User: The target is an integrase DNA-binding domain-containing protein from Alcanivorax: MALTSADVRNAEPLKKDYKLRDDKGLYLLVEANGNRTWKFSYRFDGRSKVITLGPCPEVTLAFARQLRDEARELIADGTDPLTRCEKREVFSPSVETFEAVARD

The starting nanobody, numbered sequentially rather than by an antibody scheme, is: EVQLVESGGGLVQPGGSLTLSCAASGFTFSDAMMAWYRQAPGKKRELVAGILTRGDPLYMDSVKGRFTISRDNAKNSVYLQMNSLRAEDTAVYYCAAYLFRSGPGPTYWGQGTLVTVSS

Predicted structure:
């Protein structure tokens, strides 16, 4: 069930969006438009939640796994990774900040 | 607004050393996993090193033992110490930040700093 680097390199867009599942809630979303995004699915306080970890291939499989494991440690400690960031809203994260910064 | 500002790039001879710095603002730095990427002319951007919130590093194989990533949460900064530099290390180096969010993931990128390794 775990992905290989070859599985990731060979993941081509299809007519419909699809997921390539790794382990422990990590998956690669492959959109029909060609976008590929690492996602982490988890449960917290009885609710299902999903974190976006970053774009592929800029985020490698190895780094996506480290990000997933970091999130899982927070969850194991009783902290929701999403609400930690949202509840510390002393900064105003722009909803378009990633797109503006990533325009290399 | 989020800003990542790289510095410390320059021209260095093979075998030399450089320290890259990335100053972060506009987010809670201690909550972010940080990374250095590089892009050489005509090549794809590649991960060089990453560092988790607790300080655990990750390196690409070709830089292990030569590069060290570190962070200073008090200064909102991440560093890349580059030793034993080779011509193939020539690239624009980018700082990146990862924060957990729902929806389109906010990976923030700096503008880059050029490292040239040449005689």
């Amino acid at each position: 069930m775990a992905l290989t680097s070859a599985d990731v390199r060979n993941a081509e867009p299809l007519k419909k969006d699809y997921k390539l599942r790794d382990d422990k809630g990590l998956y690669l979303l492959v959109e029909a438009n060609g976008n590929r995004t690492w996602k982490f699915s988890y449960r917290f306080d009885g609710r299902s939640k999903v974190i976006t970890l970053g774009p592929c291939p800029e985020v490698t499989l190895a780094f996506a796994r480290q990000l997933r494991d970091e999130a899982r440690e927070l969850i194991a400690d009783g902290t929701d990774p999403l609400t930690r960031c949202e509840k510390r809203e002393v900064f105003s994260p722009s909803v378009e900040t990633f797109e503006a910064v990533a325009r290399d | 607004e989020v800003q990542l500002v790289e510095s410390g790039g320059g021209l260095v001879q093979p075998g030399g050393s450089l320290t890259l710095s990335c100053a972060a603002s506009g987010f809670t730095f201690s909550d972010a996993m940080m990374a250095w990427y590089r892009q050489a002319p005509g090549k794809k951007r590649e991960l060089v090193a990453g560092i988790l919130t607790r300080g655990d590093p990750l390196y690409m194989d070709s830089v292990k033992g030569r590069f060290t990533i570190s962070r200073d949460n008090a200064k909102n900064s991440v560093y890349l110490q580059m030793n034993s530099l080779r011509a193939e290390d020539t690239a624009v180096y980018y700082c990146a930040a990862y924060l957990f969010r729902s929806g389109p993931g906010p990976t923030y990128w700096g503008q880059g700093t050029l490292v040239t390794v040449s005689s």

How does it sit?

Model: All structures and binding effects here are computed, with nothing measured at the bench. CDR3's F100 nestles among target I51, L53, L67, E70, A71, L74 and P81. Binder A35, L47, L58 and Y98 surround F63 on a target helix, while CDR2's T53 and R54 meet the target's acidic E70 and E73.

User: In which direction does T53S push binding?

Model: Nowhere, by prediction, so the starting design remains the parent. Serine keeps the hydrogen bond to target E70 and adds a backbone one, suggesting threonine's methyl is dispensable.

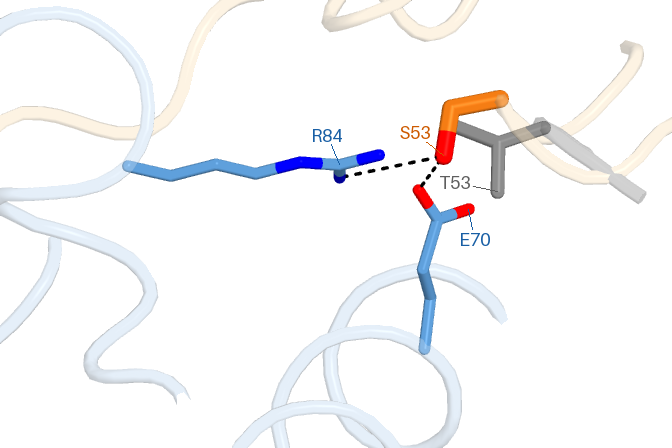
T53S beside target E70 and R84, with the old side chain gray, the new one orange and target residues blue. These views use one predicted model apiece and draw its polar contacts as dashes; the description keeps to bonds found in a majority of the models.

User: Would you say S102F pushes affinity up or down?

Model: Far down, as modelled. In CDR3, S102 rests against target L82. The candidate cannot be placed reliably, so crowding by the ring is only a guess.

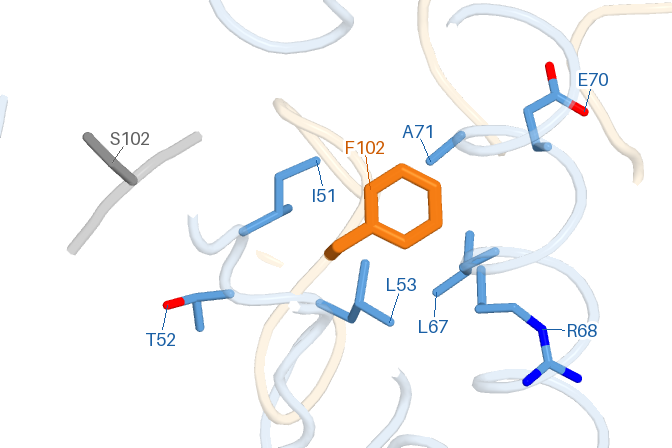
S102F overlaid on the parent's pose, with target I51, T52 and L53.

User: After F100N, does the nanobody bind more or less avidly?

Model: Much less avidly, the prediction says, and no dependable pose emerges. F100 fills a largely hydrophobic target pocket, which small, polar asparagine probably cannot satisfy.

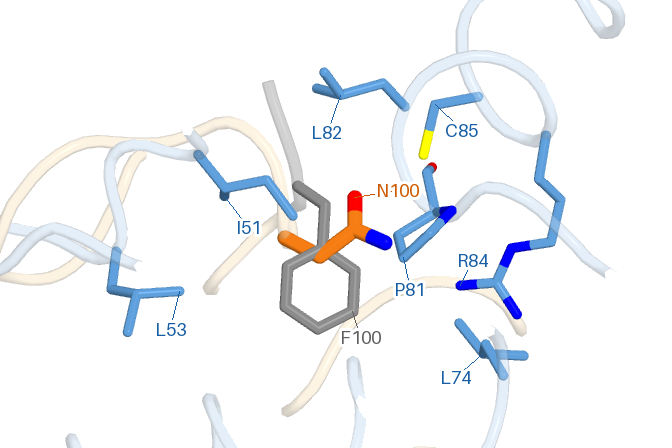
F100N on the parent's pose, with target I51, L53, L74 and P81.

User: Which way does R101F move binding?

Model: Sharply downward in the model. CDR3's R101 only grazes target I51, T52 and L82, and the candidate's placement is uncertain, so the contacts leave this unexplained.

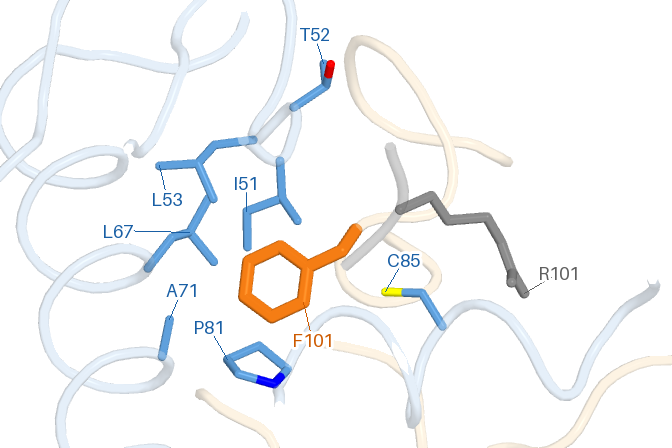
R101F with target I51, T52, L53 and P81.

User: What is your view of L52Y+F100R+S102D: affinity up or down?

Model: Predicted affinity falls steeply, with no trustworthy pose. In the parent, L52 meets target Q66, F100 the pocket and S102 target L82. Burying arginine's charge could be costly, but no substitution can be singled out.

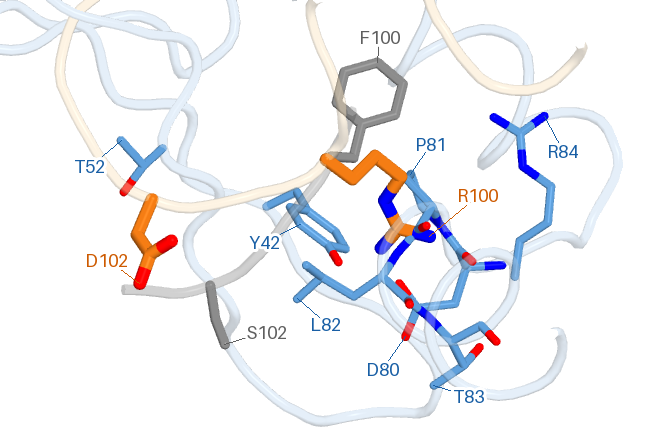
F100R and S102D on the parent's pose, with target P81, L82 and R84.

User: With M33A+T53S+Y98M, is binding more or less avid?

Model: More avid, as computed, and this becomes the parent. In CDR1, M33 lay against target L67 and E70, whereas alanine just brushes F63 and L67. Binder M98 keeps tyrosine's contacts with target V59 and F63 but loses L67, and S53 hydrogen-bonds to target E70.

The pose shifts: binder L52 reaches target L67 and E70, and R54 gains a backbone hydrogen bond to that glutamate. Smaller side chains may let CDR2 settle against the helix. T53S alone changes little, but the shares within this combination are unknown.

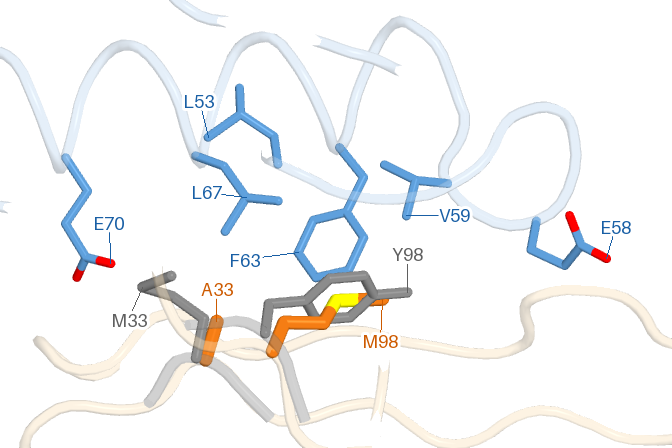
Y98M and M33A with target V59, F63, L67 and E70.

User: In which direction does R54S send binding?

Model: Far downward, by prediction. R54 forms a salt bridge with target E73, and the serine candidate has no reliable placement. Lost charge, lost side-chain length or both might be responsible.

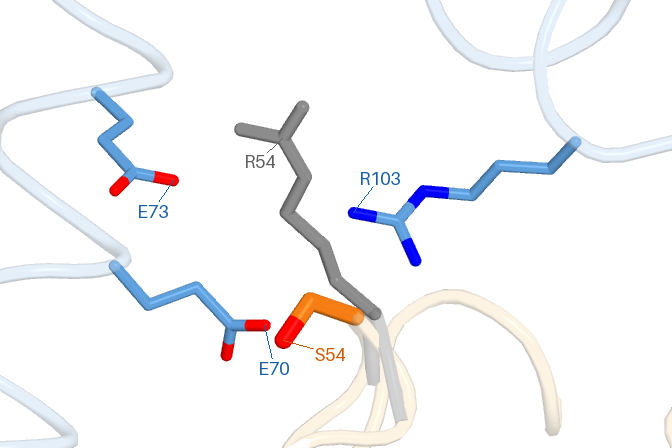
R54S on the parent's pose, with target E70, E73 and R103.

User: Do you think L52F raises or lowers affinity?

Model: It lowers modelled affinity. The ring keeps leucine's contacts with target Q66, L67 and E70 and adds F63. However, binder R54 loses its backbone bond to E70, and binder L58 leaves Q66, so the bulk seems to displace its CDR2 neighbours.

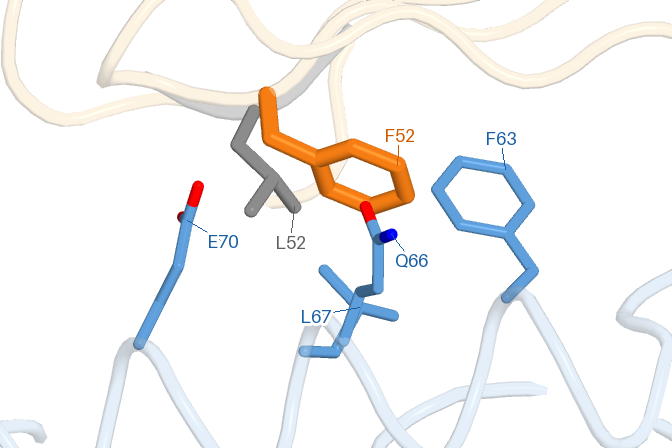
L52F with target F63, Q66, L67 and E70.

User: After G50R, is the target held more or less avidly?

Model: Much less avidly in the prediction, which yields no credible pose. CDR2's G50 lies at the edge of target F63, where a long, charged side chain probably fits poorly.

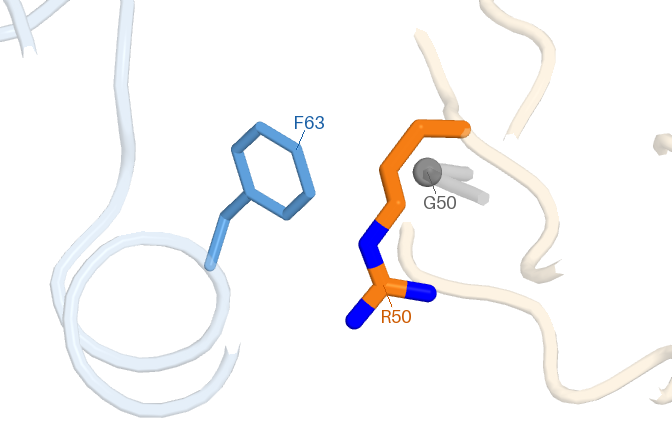
G50R beside target F63.

User: Where does G105D push binding?

Model: Predicted binding stays put, as does the parent. This CDR3 position trades a faint touch on target T52 for one on P55. Binder P106 gains packing against target L53 and G54, without evident benefit.

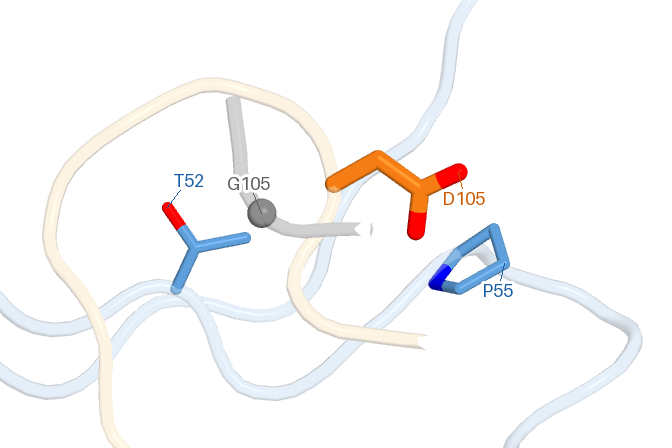
G105D with target T52 and P55.

User: In your opinion, does D56K take affinity up or down?

Model: Up, as computed, and it is carried forward. CDR2's D56 has no lasting target contact, and lysine merely skims target Q66, so contacts do not explain the gain. A positive charge may better suit the helix bearing target E70 and E73.

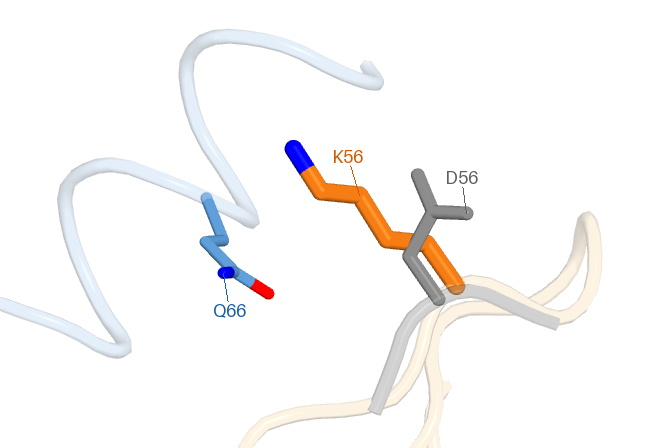
D56K beside target Q66.

User: Does S102N make binding more or less avid?

Model: Apparently neither in the model, so the parent keeps serine. Both residues lean on target L82, suggesting that a modest polar side chain fits where phenylalanine does not.

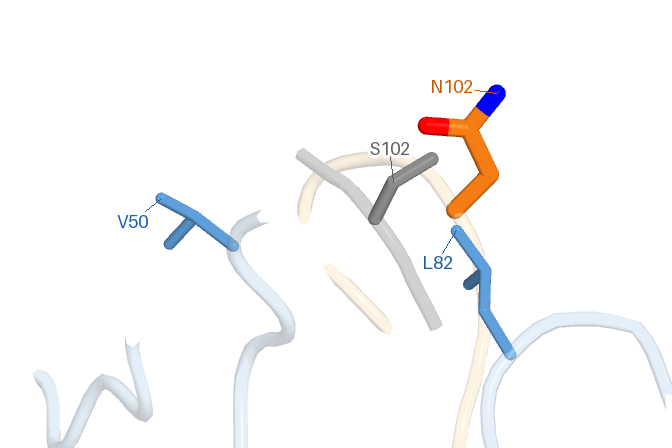
S102N with target V50 and L82.

User: Which way does R54L push binding?

Model: Neither way, by prediction, and arginine stays. Leucine gives up salt bridges to target E73 and D77 and contact with L74, but keeps the backbone bond to E70 and packs against it. Charge therefore seems dispensable here. Leucine may offer packing that serine cannot, though this parent also carries K56, which now rests on target Q66 and might compensate.

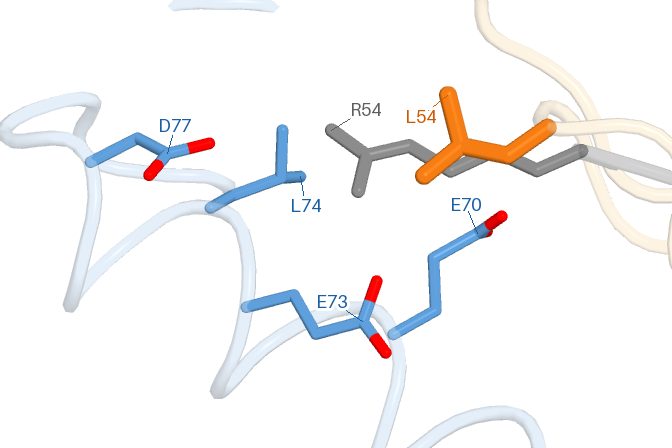
R54L with target E70, E73, L74 and D77.

User: Would you expect S53D+S102K+G105S to raise or lower affinity?

Model: Computed affinity drops greatly, and the pose is unresolved. In the parent, S53 hydrogen-bonds to target E70 and R84, S102 meets target L82, and G105 grazes target T52. Aspartate might repel E70, but its effect is not isolated.

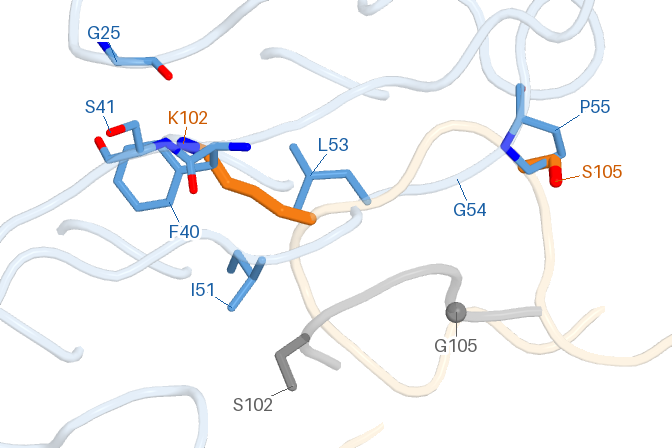
S102K and G105S on the parent's pose, with target I51, L53 and P55.

User: After F100V+R101F+G105Q, does the nanobody bind more or less avidly?

Model: Far less avidly, as modelled. The pose shifts, V100 and Q105 make no persistent contact, and F101 takes up target I51 and P81. Backbone bonds from binder positions 101 and 103 to target T52 disappear, as does S102's contact with target L82. The relocated ring apparently cannot replace F100, although R101F is also harmful alone in an earlier parent.

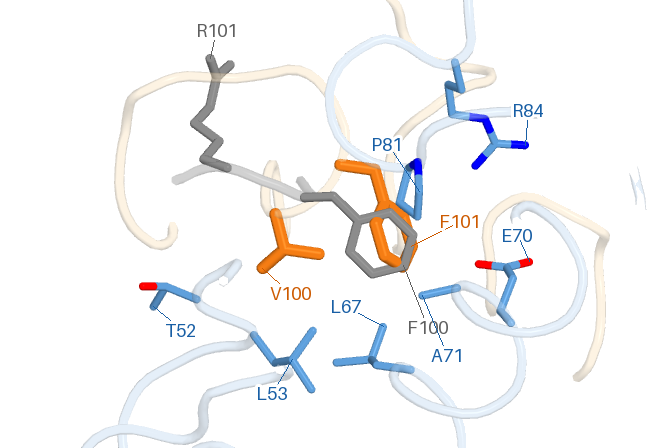
F100V and R101F with target T52, L53, A71 and P81.

User: In which direction does L52T move binding?

Model: Predicted binding holds level, and leucine stays. Threonine keeps target Q66 but loses L67 and E70, while binder W109 leaves target E58. New contacts from binder K56 and P57 to Q66 may offset this.

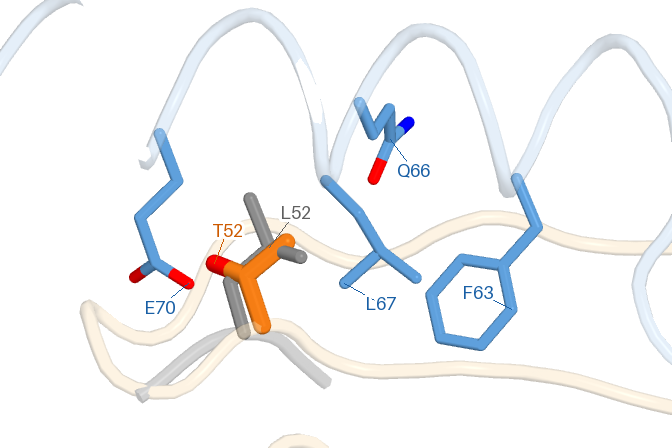
L52T with target F63, Q66, L67 and E70.

User: What is your reading of D31W: affinity up or down?

Model: Up in the prediction, making this the parent. In CDR1, tryptophan forfeits the salt bridge to target R84 but still lies against it, as aromatic rings often do with arginine. The pose shifts: S102 leaves target L82, L99 meets target E86, and F100 gains target R84 and a backbone-to-backbone bond with E86. The benefit may come partly from this reseating of CDR3.

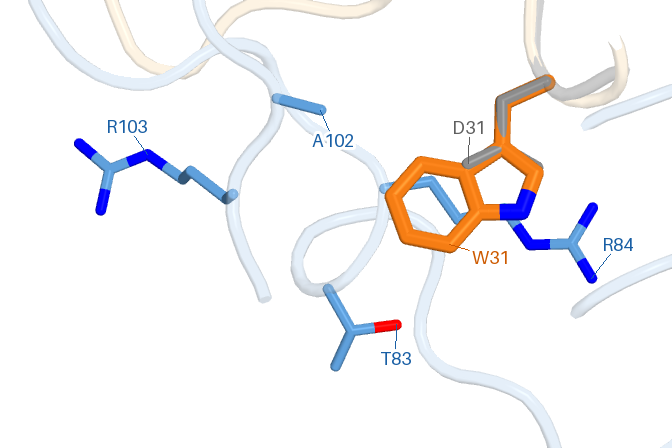
D31W with target T83 and R84, the old binder overlaid on the new pose.

User: With G50W, is binding more or less avid?

Model: Less avid, as computed. Where glycine hardly reaches target F63, tryptophan covers A62, F63 and Q66 and hydrogen-bonds to Q66. Yet binder L52 loses target L67, and L58 loses target A62. As with arginine, there seems to be too little room.

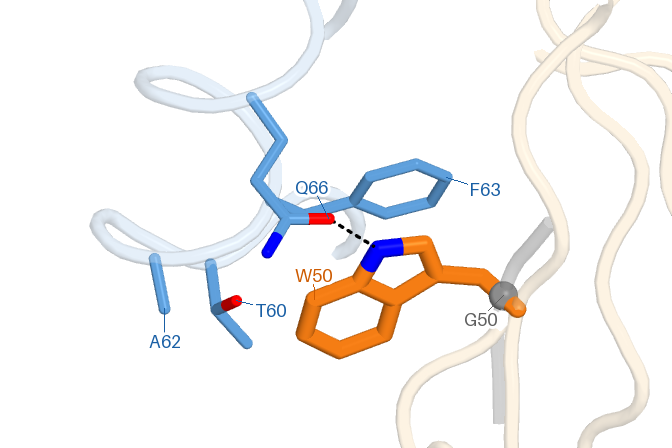
G50W with target T60, A62, F63 and Q66.

User: Which design comes out best?

Model: The one carrying D31W+M33A+T53S+D56K+Y98M, predicted to bind far better than the start, with a confidently modelled interface: EVQLVESGGGLVQPGGSLTLSCAASGFTFSWAAMAWYRQAPGKKRELVAGILSRGKPLYMDSVKGRFTISRDNAKNSVYLQMNSLRAEDTAVYYCAAMLFRSGPGPTYWGQGTLVTVSS

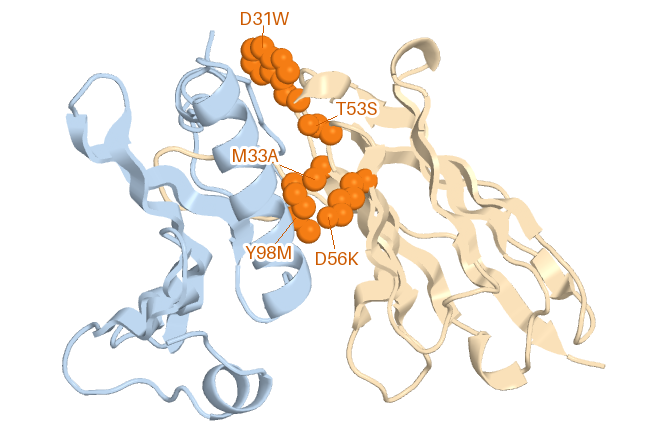
The final complex, target pale blue and binder pale orange, with side chains that differ from the start as orange spheres.

User: What does this target want from a binder?

Model: The predictions favor phenylalanine at binder position 100, in the pocket of target I51, L53, A71 and P81, with the adjoining backbone bonded to target T52 and E86. Around target F63 they favor nonpolar A35, L47 and M98, the last supported only in combination with small A33 and S53.

Facing the acidic helix, they favor a hydroxyl at binder 53, arginine or leucine at 54, and lysine over aspartate at 56. Tryptophan at 31 suits target R84. They disfavor bulk at binder 50, phenylalanine at 52, 101 or 102, serine at 54, and replacing F100. Extra contacts seem to help little when they cost neighbouring residues their own.